Fitting a helical minibinder to an archaeal cupin domain protein

A surface that mixes oily side chains with charges and exposed backbone poses a chemical problem: a binder must cover the nonpolar parts without stranding polar groups away from water. The site on this cupin domain protein from Archaea is such a surface, built mostly of helices and loops. The binder has 69 residues in three helices.

Target sequence: MRELCDISVEEMAEVVGKTPEEYLVYESGKMDFSFTFLYKIAERCGIDMVELLTGDKPHLSECTFVKNGHGLPMKRRTGLNYYHLGYTLTNRLSETFVVFAPYIEGDNDTNIHTSTHEGNEFDYVLEGSMRFYHDGHFYDLEPGDSVYYNSGRPHGMYSKSKEGCKFIASVMKGEER

Starting binder sequence: SSEEERERLLREADELLREYREMMKEYLRNLGPGVSASRAMAEFFVYAVRENPELREVVRRIRELEAQQ

Predicted structure:
Amino acid sequence: MRELCDISVEEMAEVVGKTPEEYLVYESGKMDFSFTFLYKIAERCGIDMVELLTGDKPHLSECTFVKNGHGLPMKRRTGLNYYHLGYTLTNRLSETFVVFAPYIEGDNDTNIHTSTHEGNEFDYVLEGSMRFYHDGHFYDLEPGDSVYYNSGRPHGMYSKSKEGCKFIASVMKGEER
Amino acid sequence: SSEEERERLLREADELLREYREMMKEYLRNLGPGVSASRAMAEFFVYAVRENPELREVVRRIRELEAQQ
């Protein structure tokens, strides 16, 4: 049975060869760490390496918890800011993001950028407003409005609100082959 | 030598862990109140070792080398 880690900052700092002040910066998530650093922490916290190599899945692989504003930033490729909300979950059936679309002066129905990708996508507006295009049709979305669509058809959006548009996007590829 | 082998394995583990560093840092930055950061780091180590077969094999080899001493 794995022991709960109830070890002082001072003791853990000594275990990893850091001052208490240095160690606390690592705990804050602001510094890179080495394998040896993590191994020593895990060992001191009572991780049984035999059980690890043969045991159950870690909790992170079963449930991703993200506080508001703390999604995992993704590489930008379209001018939208994506923050992944399920990044530690294994065998994901969907990719789910909070997305921020900046307001771009001059965006309109005639210059809207469209794309396609396999599967479906669900979008739900949290803040601001957007103009959404799907396969010849336009929709105006306000907070609380949503679209769920075949993403294999041309689709795109732009922010109507000057503060930008924040929405949830969930992308599902499905198993239809 | 066994020390040379250990250093090589540690370098390999560091390279494999590189893929997880930003994830770990975000995990730590997003801890809720009352959650132990050192426990969270230990849980992350478990996650990484179970998700990456190459890292898991490096850990196995390190343990074998240490057991021979």

All structures and effects here are computed, and none has been confirmed by experiment. Each design makes one or more swaps in the parent, the best binder so far, and is compared with it. Swaps always refer to the binder, and target residues are marked as such.

Is R21P+L28Q+R63K predicted to be an improvement or a regression over the parent? A regression. In helix 1, R21 lies against target D32 and F33 and hydrogen bonds to the F33 backbone. Proline loses that bond, only grazes D32 and may strain the helix. Q28 and K63 keep their predecessors' contacts with target G29 and M49, so position 21 is the likeliest cause, though it is not tested alone.

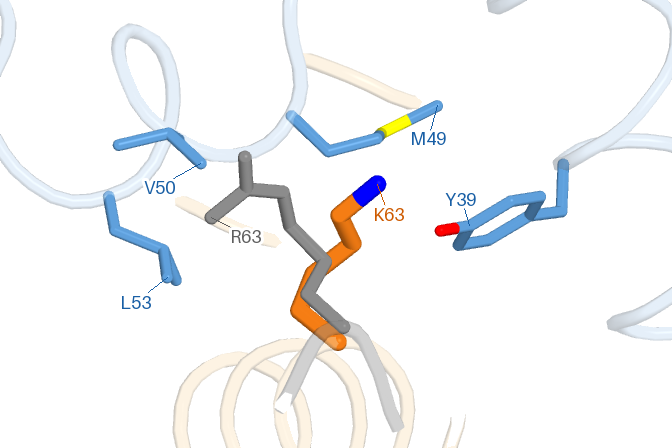
R63K near target Y39, M49, V50 and L53, with the old side chain gray, the new one orange and target residues blue. Only one of the repeated predictions is pictured each time, with dashes for its possible hydrogen bonds; the text counts only contacts that most of the models share.

Does Y47W weaken predicted binding? No, binding looks unaffected, and the parent stays. The tyrosine in helix 2 rests on target L60 and T88, while tryptophan rests on L72, Y87 and T88. The larger ring seems to trade one set of neighbours for another without net gain.

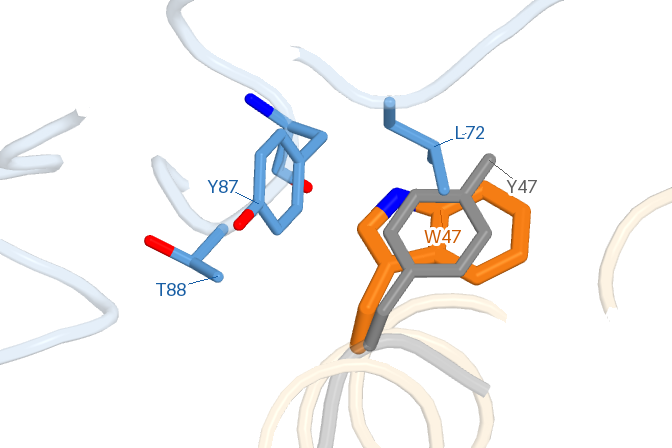
Y47W with target L72, Y87 and T88, the old binder laid onto the new pose.

For R21E+M23L+K25Y, which way does predicted binding move? Downward. E21 gives up the bond to the target F33 backbone and puts a negative charge near target D32, while Y25 loses lysine's salt bridge to that same aspartate. L23 adds target L72 to its contact with Y87. Poorer charge matching around D32 plausibly outweighs this extra packing.

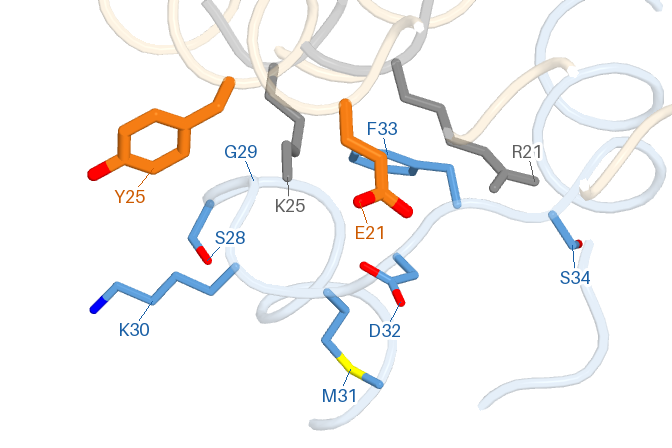
K25Y and R21E beside the target stretch from S28 to S34.

What verdict would you give M23Q+Y47P+E66M? Unfavourable; predicted binding goes down. M23 had touched target Y87, Y47 had touched L60 and T88, and E66 had brushed Y39. None of the replacements holds a steady contact, and the binder shifts on the target. A proline within helix 2 is a reasonable suspect, but the swaps cannot be separated.

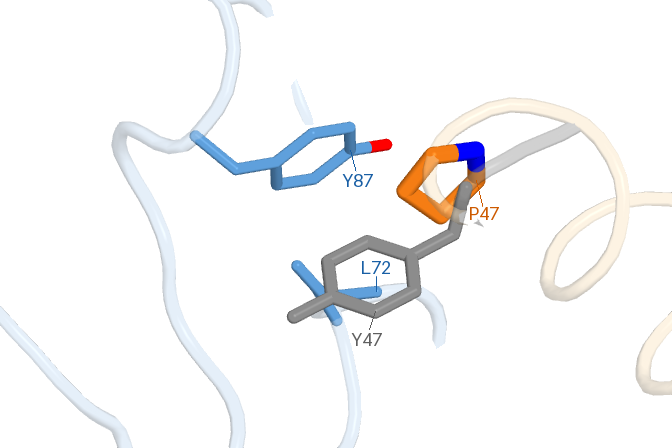
Y47P with target L72 and Y87, the old binder laid onto the new pose.

Could M24E weaken the interaction? Yes, it is predicted to weaken it greatly. M24 in helix 1 nestles against target F33 and L38, and with glutamate there the binder has no reliable placement. Burying a charge against these oily side chains is probably too costly.

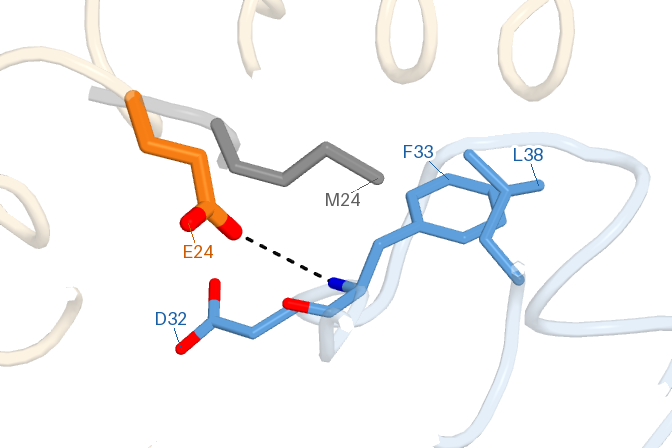
M24E with target D32, F33 and L38.

What happens when the binder carries A37P? Predicted binding improves, and this design becomes the parent. Both residues lie against target E27. Elsewhere, binder K25 gains packing against target D32, and binder M41 against target L38. Position 37 is near the start of helix 2, where proline fits well and may steady the backbone.

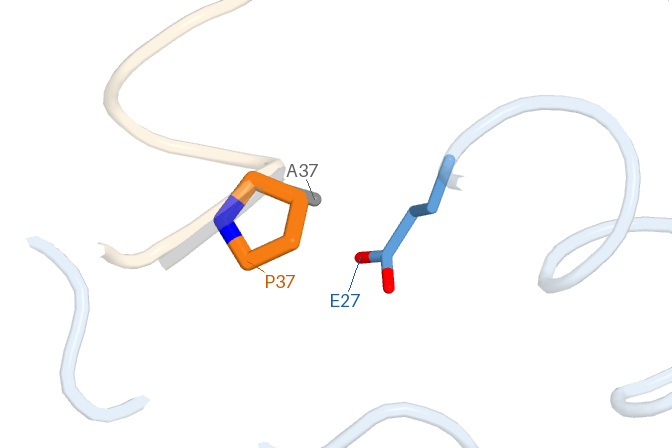
A37P beside target E27, the old binder laid onto the new pose.

Does S38F count as a predicted improvement or a regression? A large regression. The small serine in helix 2 sits in light contact with target C5, M12, Y23, E27, I41 and C45. With phenylalanine, no dependable complex emerges, suggesting that this enclosed space cannot take a ring.

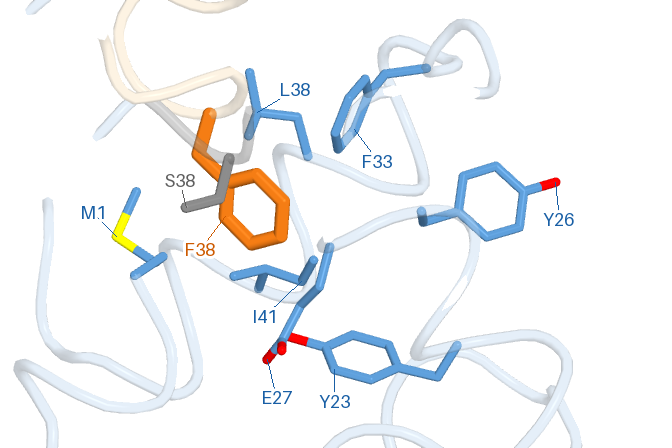
S38F among target Y23, Y26, E27, F33, L38 and I41.

Is E43M+V49L+R56K expected to weaken binding? No, binding looks unchanged, and the swaps are set aside. E43 hydrogen bonds to target Y87, whereas methionine only skims target I47. L49 keeps valine's contact with target L52, and K56 stays on L53 while adding a bond to the L52 backbone. The losses and gains may cancel.

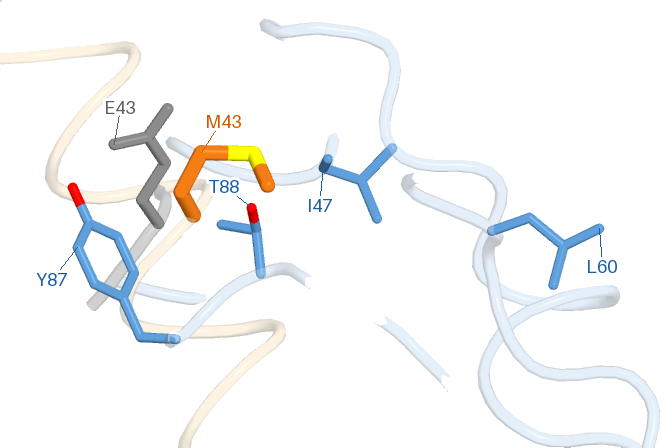
E43M with target I47, L60, Y87 and T88.

In which direction does E19P+Y47W+R50N take predicted binding? Downward. Position 19 has no lasting contact either way, but proline could disturb helix 1. The binder shifts: W47 meets target L60, S61 and T88 where this parent's tyrosine met L72 and M74. N50 touches target P58, losing arginine's contact with L52 and bond to the T88 backbone. Since Y47W alone was neutral earlier, the other swaps are more suspect.

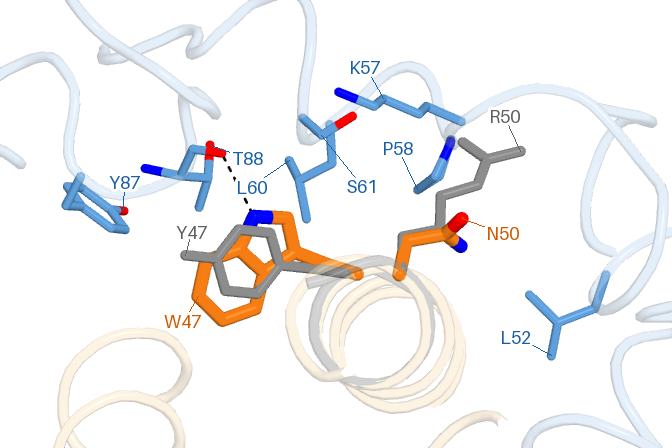
Y47W and R50N with target L52, P58, L60, S61 and T88, the old binder laid onto the new pose.

What is the verdict on L10H? Neutral; predicted binding is flat, so the parent stands. Histidine keeps leucine's contact with target F35 and adds packing and a hydrogen bond to T36. A bond at this end of helix 1 may do little more than replace one to water.

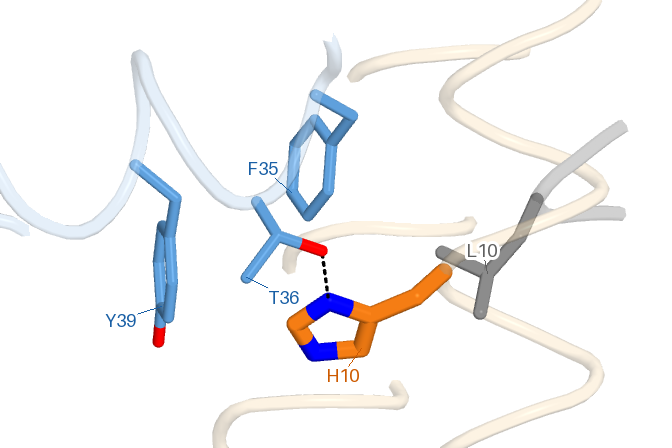
L10H with target F35, T36 and Y39.

Could R39E+A42L+F45Y loosen the interaction? Yes, the prediction is far worse, with no trustworthy pose. In the parent, R39 hardly reaches target L4 and C5, but binder A42 fits against target A42 and C45, and F45 lies among target F35, L38, Y39, A42, M49 and L52. Leucine may crowd the fit, or tyrosine may bury an unpaired hydroxyl; no swap is isolated.

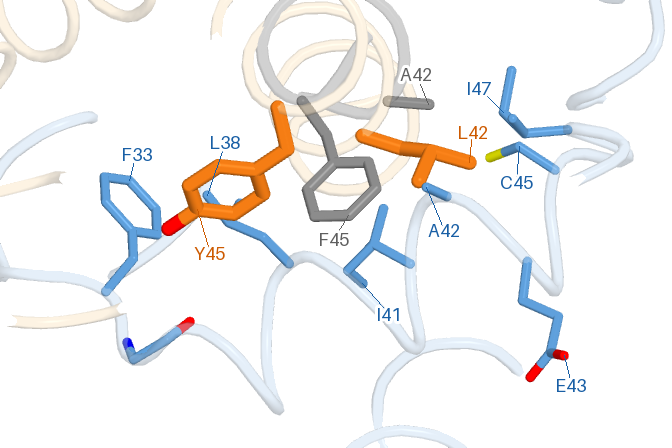
F45Y and A42L with target L38, I41, A42, C45 and I47, the variant laid onto the earlier pose.

How does the binder fare with L31V+F45S+R50L? Predicted binding deteriorates sharply, and no pose is reliable. L31 is a loop residue without a stable contact, and R50 had reached target L52 and T88. The strongest suspect is F45S, since a small polar serine would leave the ring's largely nonpolar pocket unfilled.

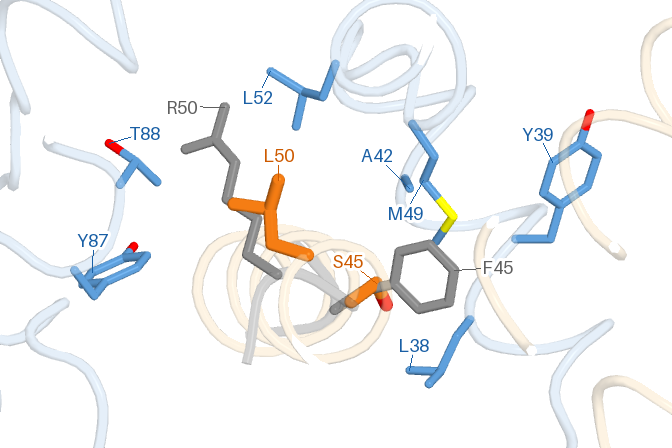
F45S and R50L with target L38, Y39, A42, M49, L52, Y87 and T88.

Against the parent, is S38T+R50Q+R63V an improvement or a regression? A predicted improvement, and the new parent. Where serine made only light contact, T38 packs against target M12 and hydrogen bonds to Y23 and E27. Q50 keeps target L52 but drops the T88 bond, and V63 keeps M49 and L53 but drops arginine's bond to Y39. Threonine's methyl and hydroxyl offer the clearest explanation, although the gain belongs to the group.

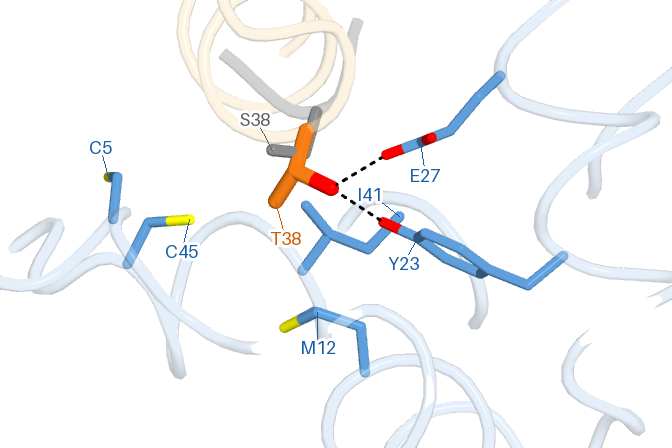
S38T among target C5, M12, Y23, E27, I41 and C45.

Does M24L+Y27Q+P37A weaken predicted binding? No, it looks about the same, and the parent is kept. L24 covers target F33 and L38 as methionine did, Q27 lies closer against target P73 than tyrosine did, and A37 still meets target E27. Undoing the helpful proline shows no net cost; the other swaps may compensate, or it may matter less in this parent.

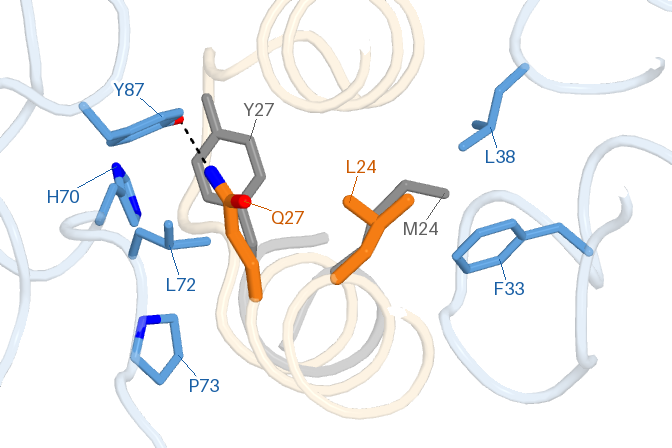
Y27Q and M24L with target F33, L38, H70, L72, P73 and Y87.

Which way does R29G move predicted binding? Downward. Near the end of helix 1, R29 lies against target G29 and hydrogen bonds to its backbone. Glycine has no side chain to do either and merely brushes target S28. Its flexibility may also fray the helix.

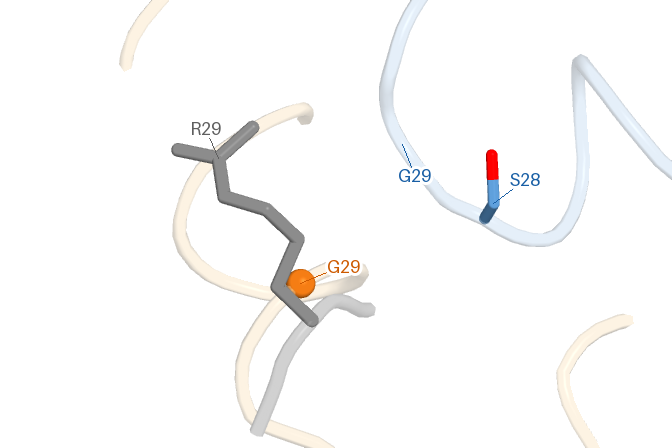
R29G beside target S28 and G29.

How would you judge K25H? Unfavourable; predicted binding falls. Histidine still touches target G29, M31 and D32, but lysine's salt bridge to D32 is gone, as it was with tyrosine. Binder R21 forms its own bridge to D32, apparently without making up the loss. A dependable positive charge seems to suit position 25.

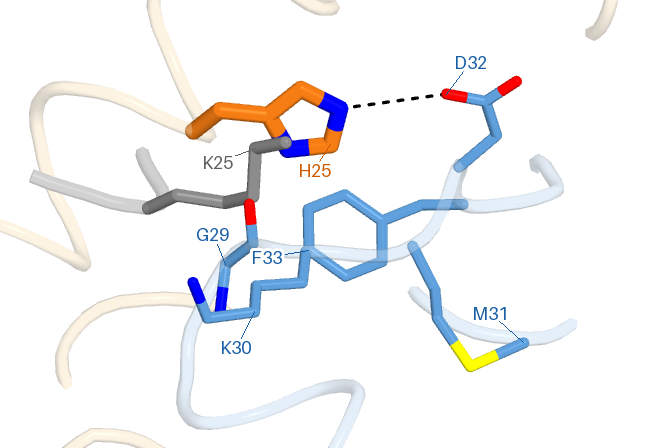
K25H with the target loop from G29 to F33.

Might L10K+R21N+M24L weaken the interaction? Unlikely; it is predicted to strengthen it, and this design becomes the parent. K10 still lies on target F35, and L24 on F33 and L38. N21 gives up packing on target F33 but keeps the backbone hydrogen bond that proline and glutamate lost. Binder M41 regains target L38. These modest changes do not clearly explain the gain or single out one swap.

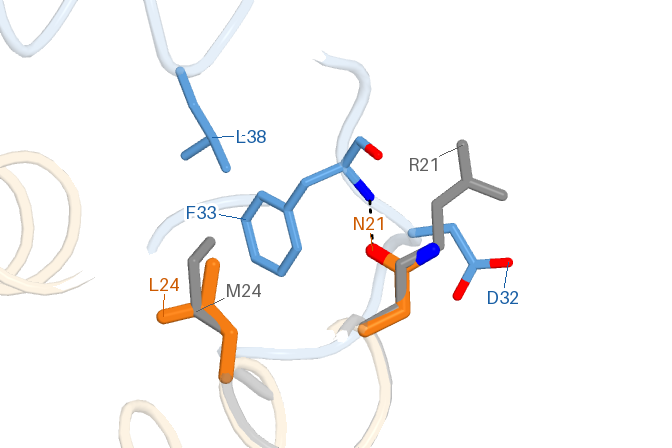
R21N and M24L with target D32, F33 and L38, the old binder laid onto the new pose.

What happens to binding with R6K+M23Q+V58T? It is predicted to stay level, so the parent remains. Positions 6 and 58 have no steady target contact before or after. Nor does M23 in this parent, and glutamine only grazes target L72, P73 and M74. These positions appear peripheral to the interface.

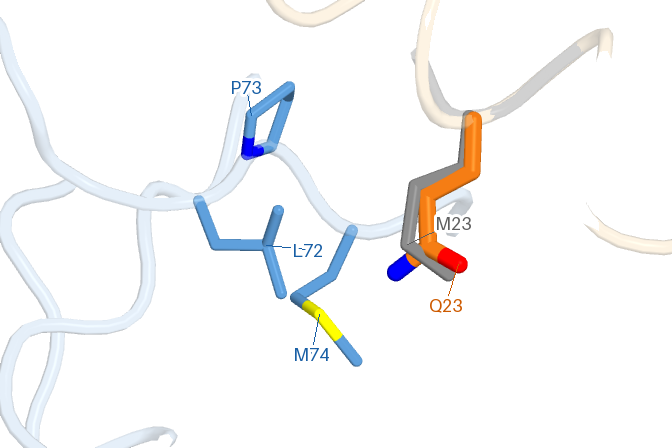
M23Q near target L72, P73 and M74, the old binder laid onto the new pose.

The best design overall carries L10K+R21N+M24L+A37P+S38T+R50Q+R63V. It is predicted to bind far better than the starting binder, with a confidently modelled interface.

Final binder sequence: SSEEERERLKREADELLREYNEMLKEYLRNLGPGVSPTRAMAEFFVYAVQENPELREVVRRIVELEAQQ

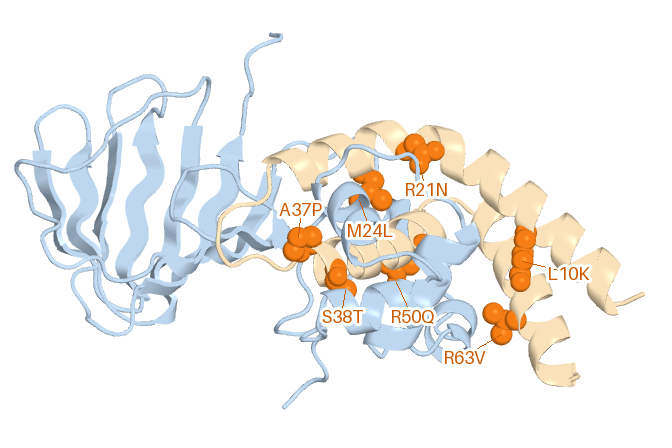
The final complex, with the target pale blue, the binder pale orange and side chains that differ from the start as orange spheres.

The predictions favor a nonpolar centre on this target. Binder F45 sits among target F35, L38, Y39, A42 and M49, with M41 and a small A42 nearby, although the swaps at 42 and 45 all came in groups. Position 24 needs an oily side chain, leucine or methionine, against target F33 and L38. Helices 1 and 3 together cover target F35.

Around that centre, the predictions favor well-placed polar groups: lysine at 25 for target D32, asparagine or arginine at 21 to bond to the target F33 backbone, and arginine at 29 for the target G29 backbone. Position 38 suits a small hydroxyl-bearing residue such as threonine, facing target Y23 and E27, and proline suits position 37. Positions 6, 10, 23 and 58 look more forgiving. The changes to avoid are a buried charge at 24, a bulky ring at 38, loss of the positive charge at 25, glycine at 29 and, more tentatively, an acid at 21, a polar group at 45 or proline in the middle of a helix.